Changing an antibody Fv against a bacterial bAvd-like protein

The target was a bacterial bAvd-like domain-containing protein, or possibly one domain of it. Its binding site lay mostly on helices and mixed acidic, basic and hydrophobic side chains.

Target sequence: MALQFPKYERHVLSAEIRSTLNRVLHLTVQAAKRYHKKTTLQDLDIEVEFLRALVRKARRLGYITPNRYEVWSRHIDEIGRMVGGWIRSVSGDSR

Starting heavy and light variable domains: VH: EVQLQQSGAELVKPGASVKLSCTASGFSITDYGMHWVKQRPEQGLEWIGRIDAKSGDTRYDPKFQGKATITADTSSNSAYLQVSSLTSEDTAVYYCARSSTHYPVFNYWGQGTSVTVSS VL: DIQMTQTTSSLSASLGDRVTISCRASQDIDRYLNWYQQKPDGTVKLLIYYASRLLSGVPSRFSGSGSGTDYSLTISNLEQEDVATYFCQQAYSSLVTFGGGTKLEIK

The two are predicted to dock like this:
């Protein structure tokens, strides 16, 4: 549940985080299903970095606890490493 | 391969309107944000606005509200910019660009369309 | 409305030089700052997003830094192909704004 005032600002940021997370999931599935995945993976990398920035903003504004921030940041870091490795694996291909 | 192909150069008279096109290949415009950017001769880049082609929602810089109209046609995978009531200040190169839906990072750009307004 | 200022409009440097281009925002933009290169033929390309993230395929001699209101783009070991105008752009607000640009020339 969202934490604090101002309610409107928290709702906007929460919606952005949700939307960005859905984009990350969508791009992940697209990259897994596509033979030619280079541009999809670049878009995914951008969205993951944006998600990280939104979560950092939520922590800075006090909308999530330090513990939740640490957990979310750890997951986002893991996702970012996976995407980076995935990009490197296809960089020499025309995929 | 992601590409944005823009329509050709336009020479138009003051008071008229012009409609520019930007056709996407390698992705569906319904999955991204489509933006238009203006550059006057020897000047910088000015963001005009964007469209979410899935919903039809648009947003404009206030300077272009009422001046520019952005539309999309999902069947042709194209975005359009109409500039009305043309004056010499509308003489510019107009770029289309693609971003993610909410994060305006323009990782793909069209080649630009030159519009010259002269009598 | 967030104003982006690149106080240096034109900059001349020699091949092999290290060049730094500055960009200042009228408010804290929390590293939502992108850098673009516009070649003389008008071609525009993204170089850096989120202040310091280098786009895949961009030469490693390009780097970005900064936080808050102050950001910079650095080109190490300047090459002839780097002749271009460089723009910063804030992505903090849904109302996008660009810096005025810094034209880089080789002397």
């Amino acid at each position: 549940m969202a934490l604090q005032f101002p309610k409107y600002e928290r709702h906007v940021l929460s919606a952005e985080i949700r939307s960005t997370l859905n984009r990350v999931l969508h791009l992940t599935v697209q990259a897994a299903k596509r033979y030619h995945k280079k541009t999809t993976l670049q878009d995914l990398d951008i969205e993951v970095e944006f998600l990280r920035a939104l979560v950092r903003k939520a922590r800075r504004l006090g909308y999530i606890t330090p513990n939740r921030y640490e957990v979310w940041s750890r997951h986002i870091d893991e996702i970012g490493r996976m995407v980076g490795g995935w990009i490197r694996s296809v960089s020499g291909d025309s995929r | 391969e992601v590409q944005l192909q823009q329509s050709g150069a336009e020479l138009v008279k003051p008071g008229a309107s012009v409609k520019l096109s930007c056709t996407a290949s390698g992705f569906s415009i319904t999955d991204y944000g489509m933006h238009w950017v203006k550059q006057r001769p020897e000047q910088g880049l000015e963001w005009i606005g964007r469209i979410d082609a899935k919903s039809g929602d648009t947003r404009y810089d206030p300077k272009f509200q009422g001046k520019a109209t952005i539309t999309a046609d999902t069947s042709s995978n194209s975005a359009y910019l109409q500039v009305s009531s043309l004056t010499s200040e509308d003489t510019a190169v107009y770029y289309c660009a693609r971003s993610s839906t909410h994060y305006p990072v323009f990782n793909y750009w069209g080649q630009g369309t030159s519009v010259t307004v002269s009598s | 409305d967030i104003q982006m200022t690149q106080t240096t409009s034109s900059l001349s440097a020699s091949l092999g030089d290290r060049v730094t281009i500055s960009c200042r925002a009228s408010q804290d933009i929390d590293r939502y700052l992108n850098w673009y290169q516009q070649k003389p033929d008008g071609t525009v390309k993204l170089l850096i997003y989120y202040a310091s993230r280098l786009l895949s395929g961009v030469p490693s001699r390009f780097s970005g830094s900064g936080s808050g209101t102050d950001y910079s783009l650095t080109i190490s070991n300047l090459e002839q192909e780097d002749v271009a105008t460089y723009f910063c752009q804030q992505a903090y607000s849904s109302l996008v704004t660009f810096g005025g640009g810094t034209k880089l020339e080789i002397k």

The structures and outcomes described here were all predicted by a model, and none was checked by experiment. Residues are numbered sequentially along each chain, not by an antibody convention, and "heavy" and "light" mark the binder's residues. Each design was compared with the parent, the best design up to that point.

1. Changing heavy asparagine 107 to aspartate, in CDR-H3, was expected to hurt. The asparagine had hydrogen-bonded to target Asp43 and packed against Ile46. The new complex could not be placed reliably, but swapping an amide for a carboxylate removes a hydrogen-bond donor and would probably bring like charges together.

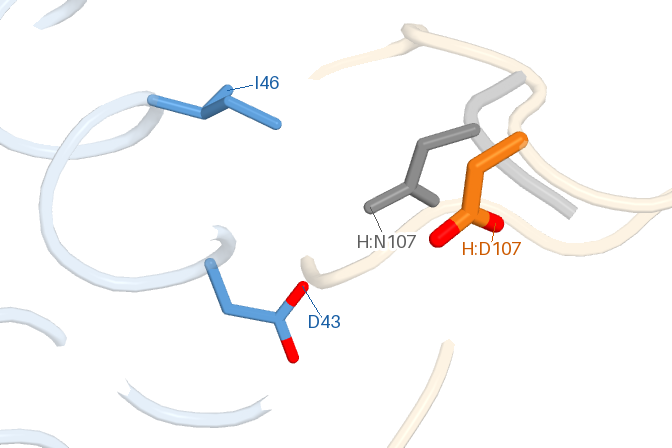
Heavy asparagine 107 to aspartate beside target Asp43 and Ile46, with the old side chain gray, the new one orange and target residues blue. Only one of the repeated predictions is pictured each time, with dashes for its possible hydrogen bonds; the description keeps to bonds found in a majority of the models.

2. With light tyrosine 50 changed to lysine in CDR-L2, binding was less likely, by the model. The tyrosine had rested on target Glu49, Ala53 and Arg56, also hydrogen-bonding to that arginine. No dependable structure emerged, though a flexible lysine may be a poor substitute for a broad ring.

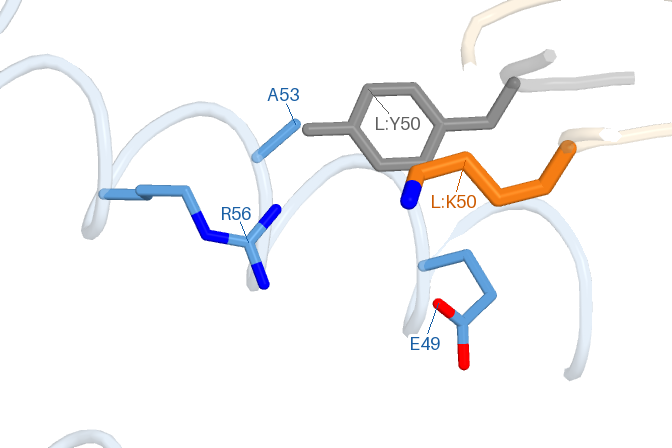
Light tyrosine 50 to lysine, with target Glu49, Ala53 and Arg56.

3. Heavy asparagine 107 to tryptophan was computed to be unfavorable. The binding geometry was left uncertain. The large indole may not have fitted where the compact amide had met target Asp43 and Ile46.

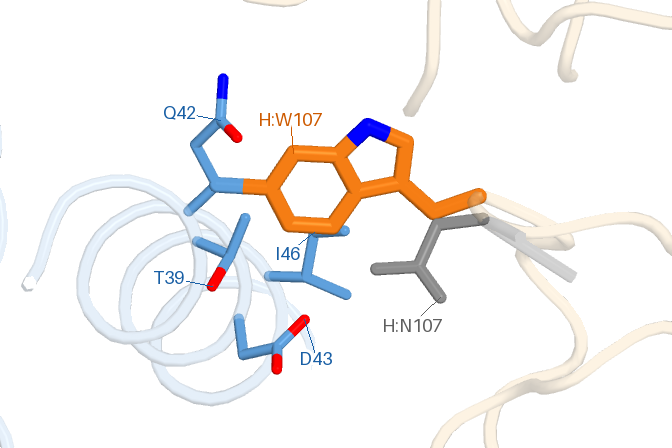
Heavy asparagine 107 to tryptophan, with target Thr39, Gln42, Asp43 and Ile46.

4. Changing heavy serine 100 to histidine, in CDR-H3, made the design less likely to bind, by the model. The serine had formed a hydrogen bond with target Glu47. Histidine can also donate one, but its bulk may have crowded the loop; the predicted complex was too uncertain to tell.

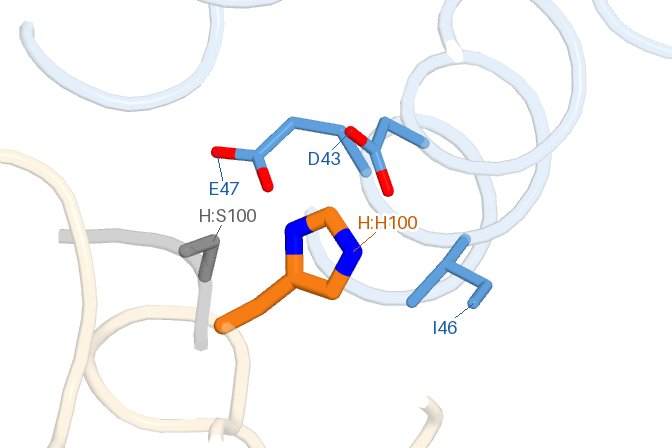
Heavy serine 100 to histidine, with target Asp43, Ile46 and Glu47.

5. Heavy asparagine 107 to lysine was expected to hurt. A positive charge might seem suited to target Asp43, yet the model found no convincing arrangement. Since acidic, aromatic and basic replacements all fared worse, this position probably needed asparagine's particular size and neutral hydrogen bonding.

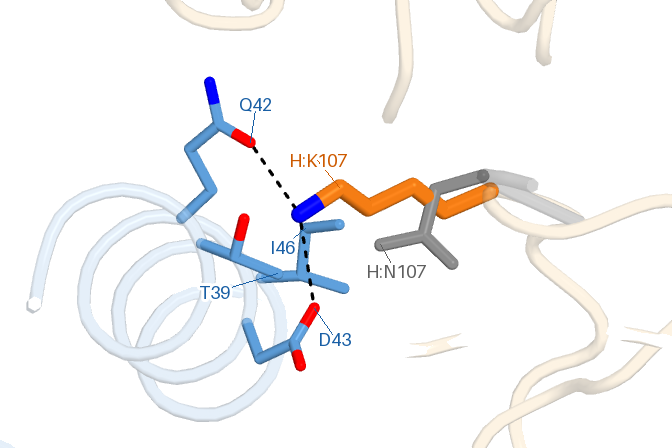
Heavy asparagine 107 to lysine, with target Thr39, Gln42, Asp43 and Ile46.

6. Light aspartate 30 to threonine, in CDR-L1, was computed to be roughly neutral. The aspartate's salt bridge with target Arg60 gave way to a glancing contact. That bridge apparently contributed little, as often happens when water competes for the charges. The starting design remained the parent.

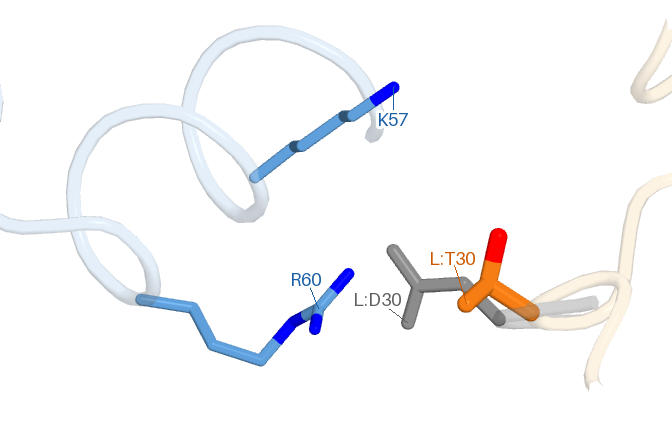
Light aspartate 30 to threonine, with target Lys57 and Arg60.

7. Heavy histidine 102 to leucine, in CDR-H3, gave a design far more likely to bind, by the model. The histidine had hydrogen-bonded to target Ser19, whereas the leucine packed against Glu16 and Phe50. Heavy Asn107 also gained a hydrogen bond to target Gln42. Nonpolar packing seemed to be worth more here than the original polar contact, and this design became the parent.

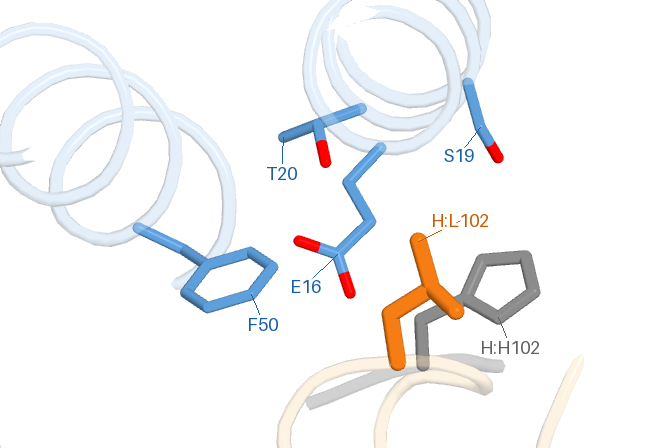
Heavy histidine 102 to leucine, with target Glu16, Ser19, Thr20 and Phe50.

8. In CDR-H1, heavy tyrosine 32 to proline was computed to be unfavorable. The tyrosine had both packed on and hydrogen-bonded to target Asp43, while the proline only grazed Arg23. Heavy Ser100 gained packing on target Asp43, but heavy Asp31 lost its backbone hydrogen bond to target Arg23, and heavy Asn107 lost its packing on target Ile46. Besides removing the ring and hydroxyl, proline may have distorted the loop.

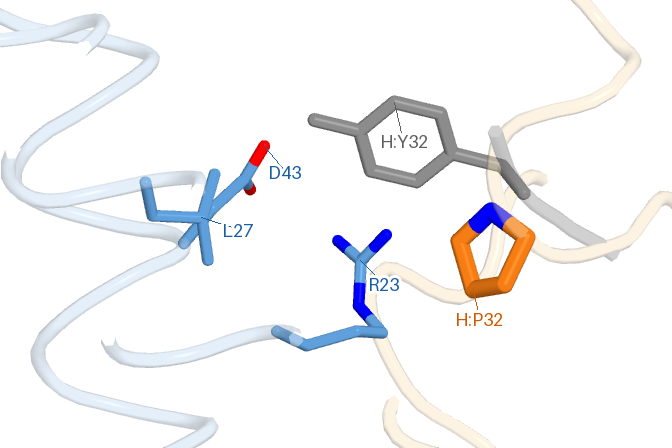
Heavy tyrosine 32 to proline, with target Arg23, Leu27 and Asp43.

9. Light tyrosine 49 to threonine, a framework change, was expected to hurt badly. The tyrosine had hydrogen-bonded to target Asp45 and lain against Ile46 and Glu49. The new contacts could not be resolved, but threonine was probably too short to cover that surface. Framework residues can belong to an interface just as loop residues do.

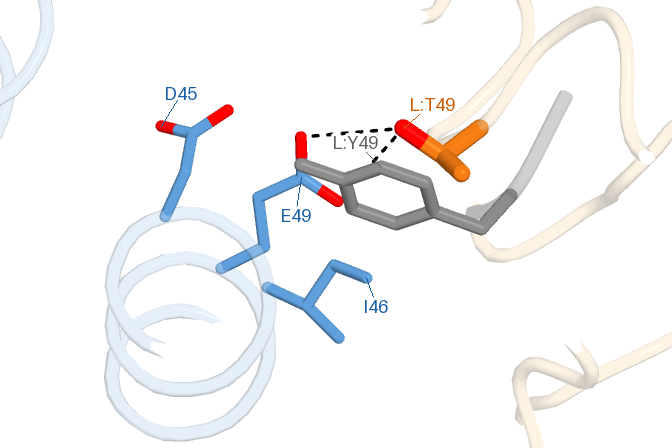
Light tyrosine 49 to threonine, with target Asp45, Ile46 and Glu49.

10. When heavy tyrosine 32 was changed to arginine, the design was much less likely to bind, by the model. Arginine could in principle pair with target Asp43, but no trustworthy complex was predicted. Together with the proline result, this suggested that the position depended on tyrosine's combination of ring packing and hydrogen bonding.

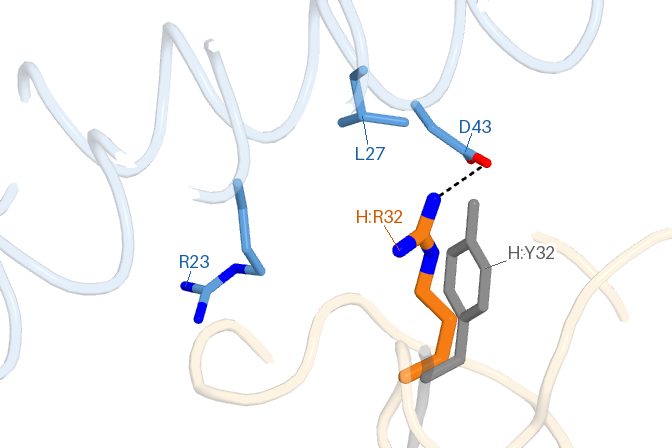
Heavy tyrosine 32 to arginine, with target Arg23, Leu27 and Asp43.

11. Light alanine 91 to histidine, in CDR-L3, was expected to help. The alanine had made no consistent contact with the target, while the histidine reached Phe50, plausibly filling unused space with its ring. Elsewhere, heavy Tyr103 gained packing and a hydrogen bond with target Thr20, and light Asp30 gained a salt bridge with target Lys57. The new parent carried light His91 along with heavy Leu102.

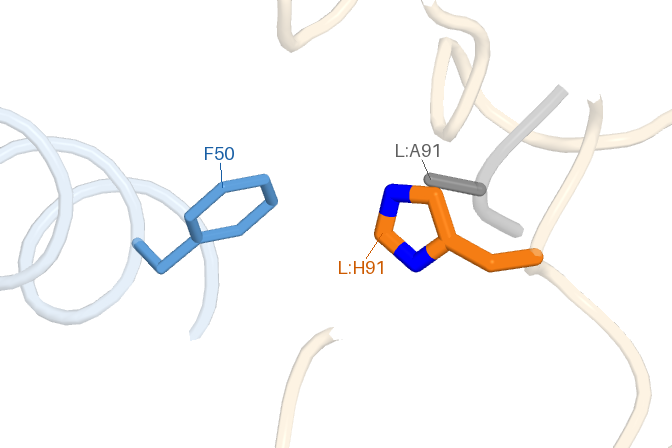
Light alanine 91 to histidine, with target Phe50.

12. Heavy tyrosine 103 to phenylalanine, in CDR-H3, was computed to be favorable. The tyrosine had hydrogen-bonded to target Thr20 and packed against Thr20, Glu47 and Phe50. Without the hydroxyl, the ring lay against target Phe50 and Leu54, a hydrophobic setting that probably suited it better. The gain came despite losing that hydrogen bond and the salt bridge from light Asp30 to target Lys57. This change was also carried into the parent.

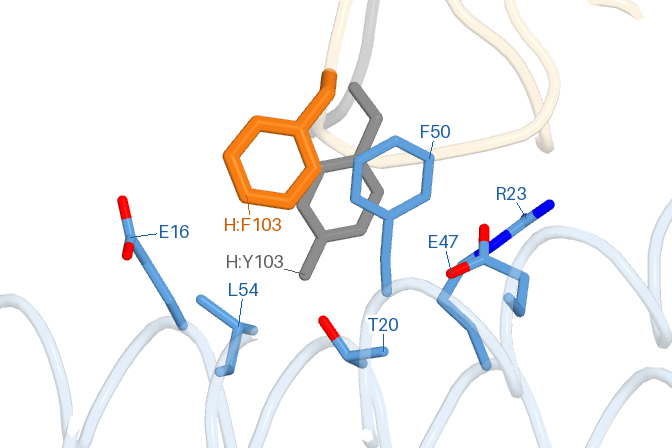
Heavy tyrosine 103 to phenylalanine, with target Glu16, Thr20, Arg23, Glu47, Phe50 and Leu54.

13. Changing heavy leucine 102 to phenylalanine lowered the likelihood of binding, by the model. In this parent the leucine packed on target Glu16; the phenylalanine instead met Ser19, the earlier histidine's partner. Both rings fared worse than leucine, suggesting that its branched shape mattered as well as its hydrophobicity.

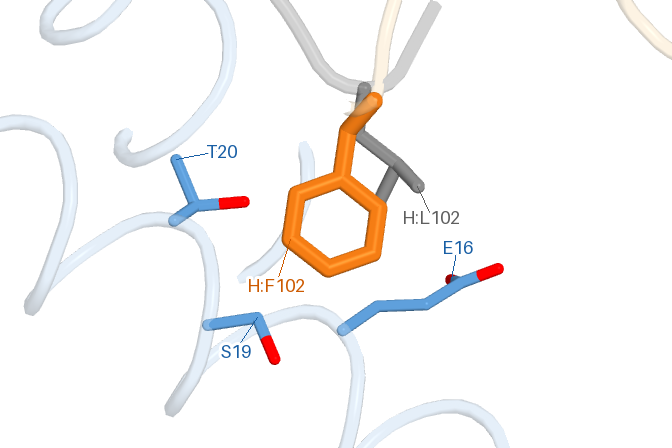
Heavy leucine 102 to phenylalanine, with target Glu16, Ser19 and Thr20.

14. Light leucine 55 to proline, in CDR-L2, was expected to hurt. The leucine had packed against target Gln42 and Ile46, but the proline kept no lasting contact. Although light Ser56 gained packing on target Gln42, heavy Asn107 lost its hydrogen bond to that residue. Leucine's reach probably helped both chains settle on this helix.

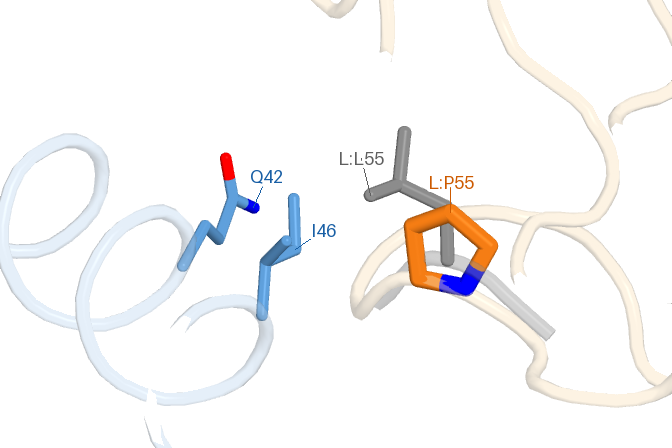
Light leucine 55 to proline, with target Gln42 and Ile46.

15. Light histidine 91 to arginine was computed to be strongly unfavorable. The histidine had packed on target Phe50, and with arginine the model could not settle on a binding mode. Having favored histidine over alanine, the position seemed to welcome a compact ring but not a long, charged chain.

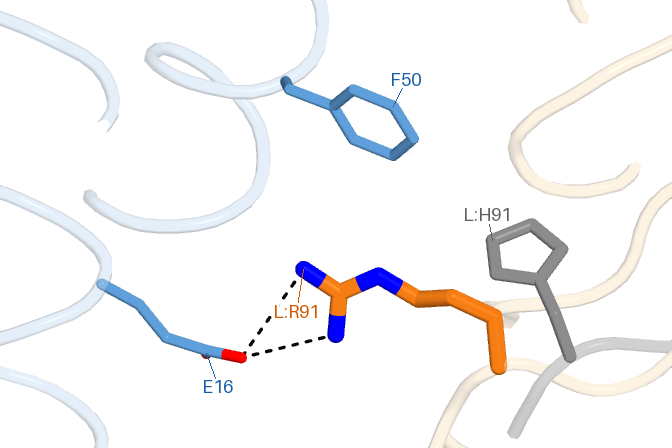
Light histidine 91 to arginine, with target Glu16 and Phe50.

16. Light tyrosine 50 to serine left the design less likely to bind, by the model. The tyrosine had covered target Glu49, Phe50 and Ala53, whereas the serine touched only Glu49. Light Tyr49 regained a hydrogen bond to target Asp45, but light Arg31 came near the like-charged target Arg56. As with lysine, losing the ring's broad packing was the probable cost.

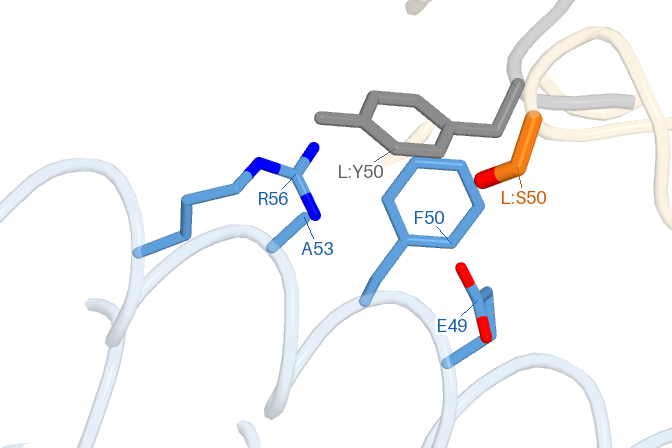
Light tyrosine 50 to serine, with target Glu49, Phe50, Ala53 and Arg56.

The best design overall was design 12, combining heavy histidine 102 to leucine, light alanine 91 to histidine and heavy tyrosine 103 to phenylalanine. By the model, it was far more likely to bind than the starting design, although confidence in its predicted interface was only moderate.

Final sequences: VH: EVQLQQSGAELVKPGASVKLSCTASGFSITDYGMHWVKQRPEQGLEWIGRIDAKSGDTRYDPKFQGKATITADTSSNSAYLQVSSLTSEDTAVYYCARSSTLFPVFNYWGQGTSVTVSS VL: DIQMTQTTSSLSASLGDRVTISCRASQDIDRYLNWYQQKPDGTVKLLIYYASRLLSGVPSRFSGSGSGTDYSLTISNLEQEDVATYFCQQHYSSLVTFGGGTKLEIK

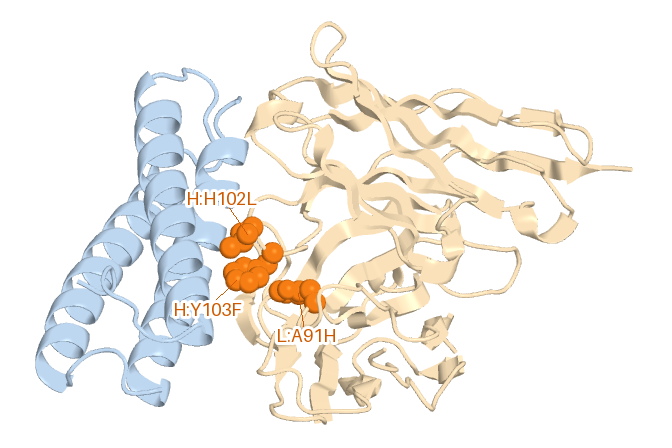
The whole final complex, with the target pale blue, the binder pale orange and the side chains that differ from the start as orange spheres.

Against this target, the predictions favored close packing on the hydrophobic surface formed by Ile46, Phe50, Ala53 and Leu54. That meant phenylalanine at heavy 103, histidine at light 91, tyrosines at light 49 and 50, and leucine at light 55. Nearby, at heavy 102, they preferred leucine to either ring tried.

Around target Gln42 and Asp43, they favored neutral hydrogen-bonding side chains of particular shapes, namely tyrosine at heavy 32 and asparagine at heavy 107, along with a small serine at heavy 100. Heavy Arg98 kept a salt bridge with target Asp43 but was never varied, while the bridge from light Asp30 to target Arg60 appeared dispensable. The changes to avoid, by the model, were shrinking the contacting tyrosines, adding bulk at heavy 100 or 107, placing proline at heavy 32 or light 55, and introducing charge at heavy 32 or 107 or light 50 or 91, even where an opposite charge lay close by on the target.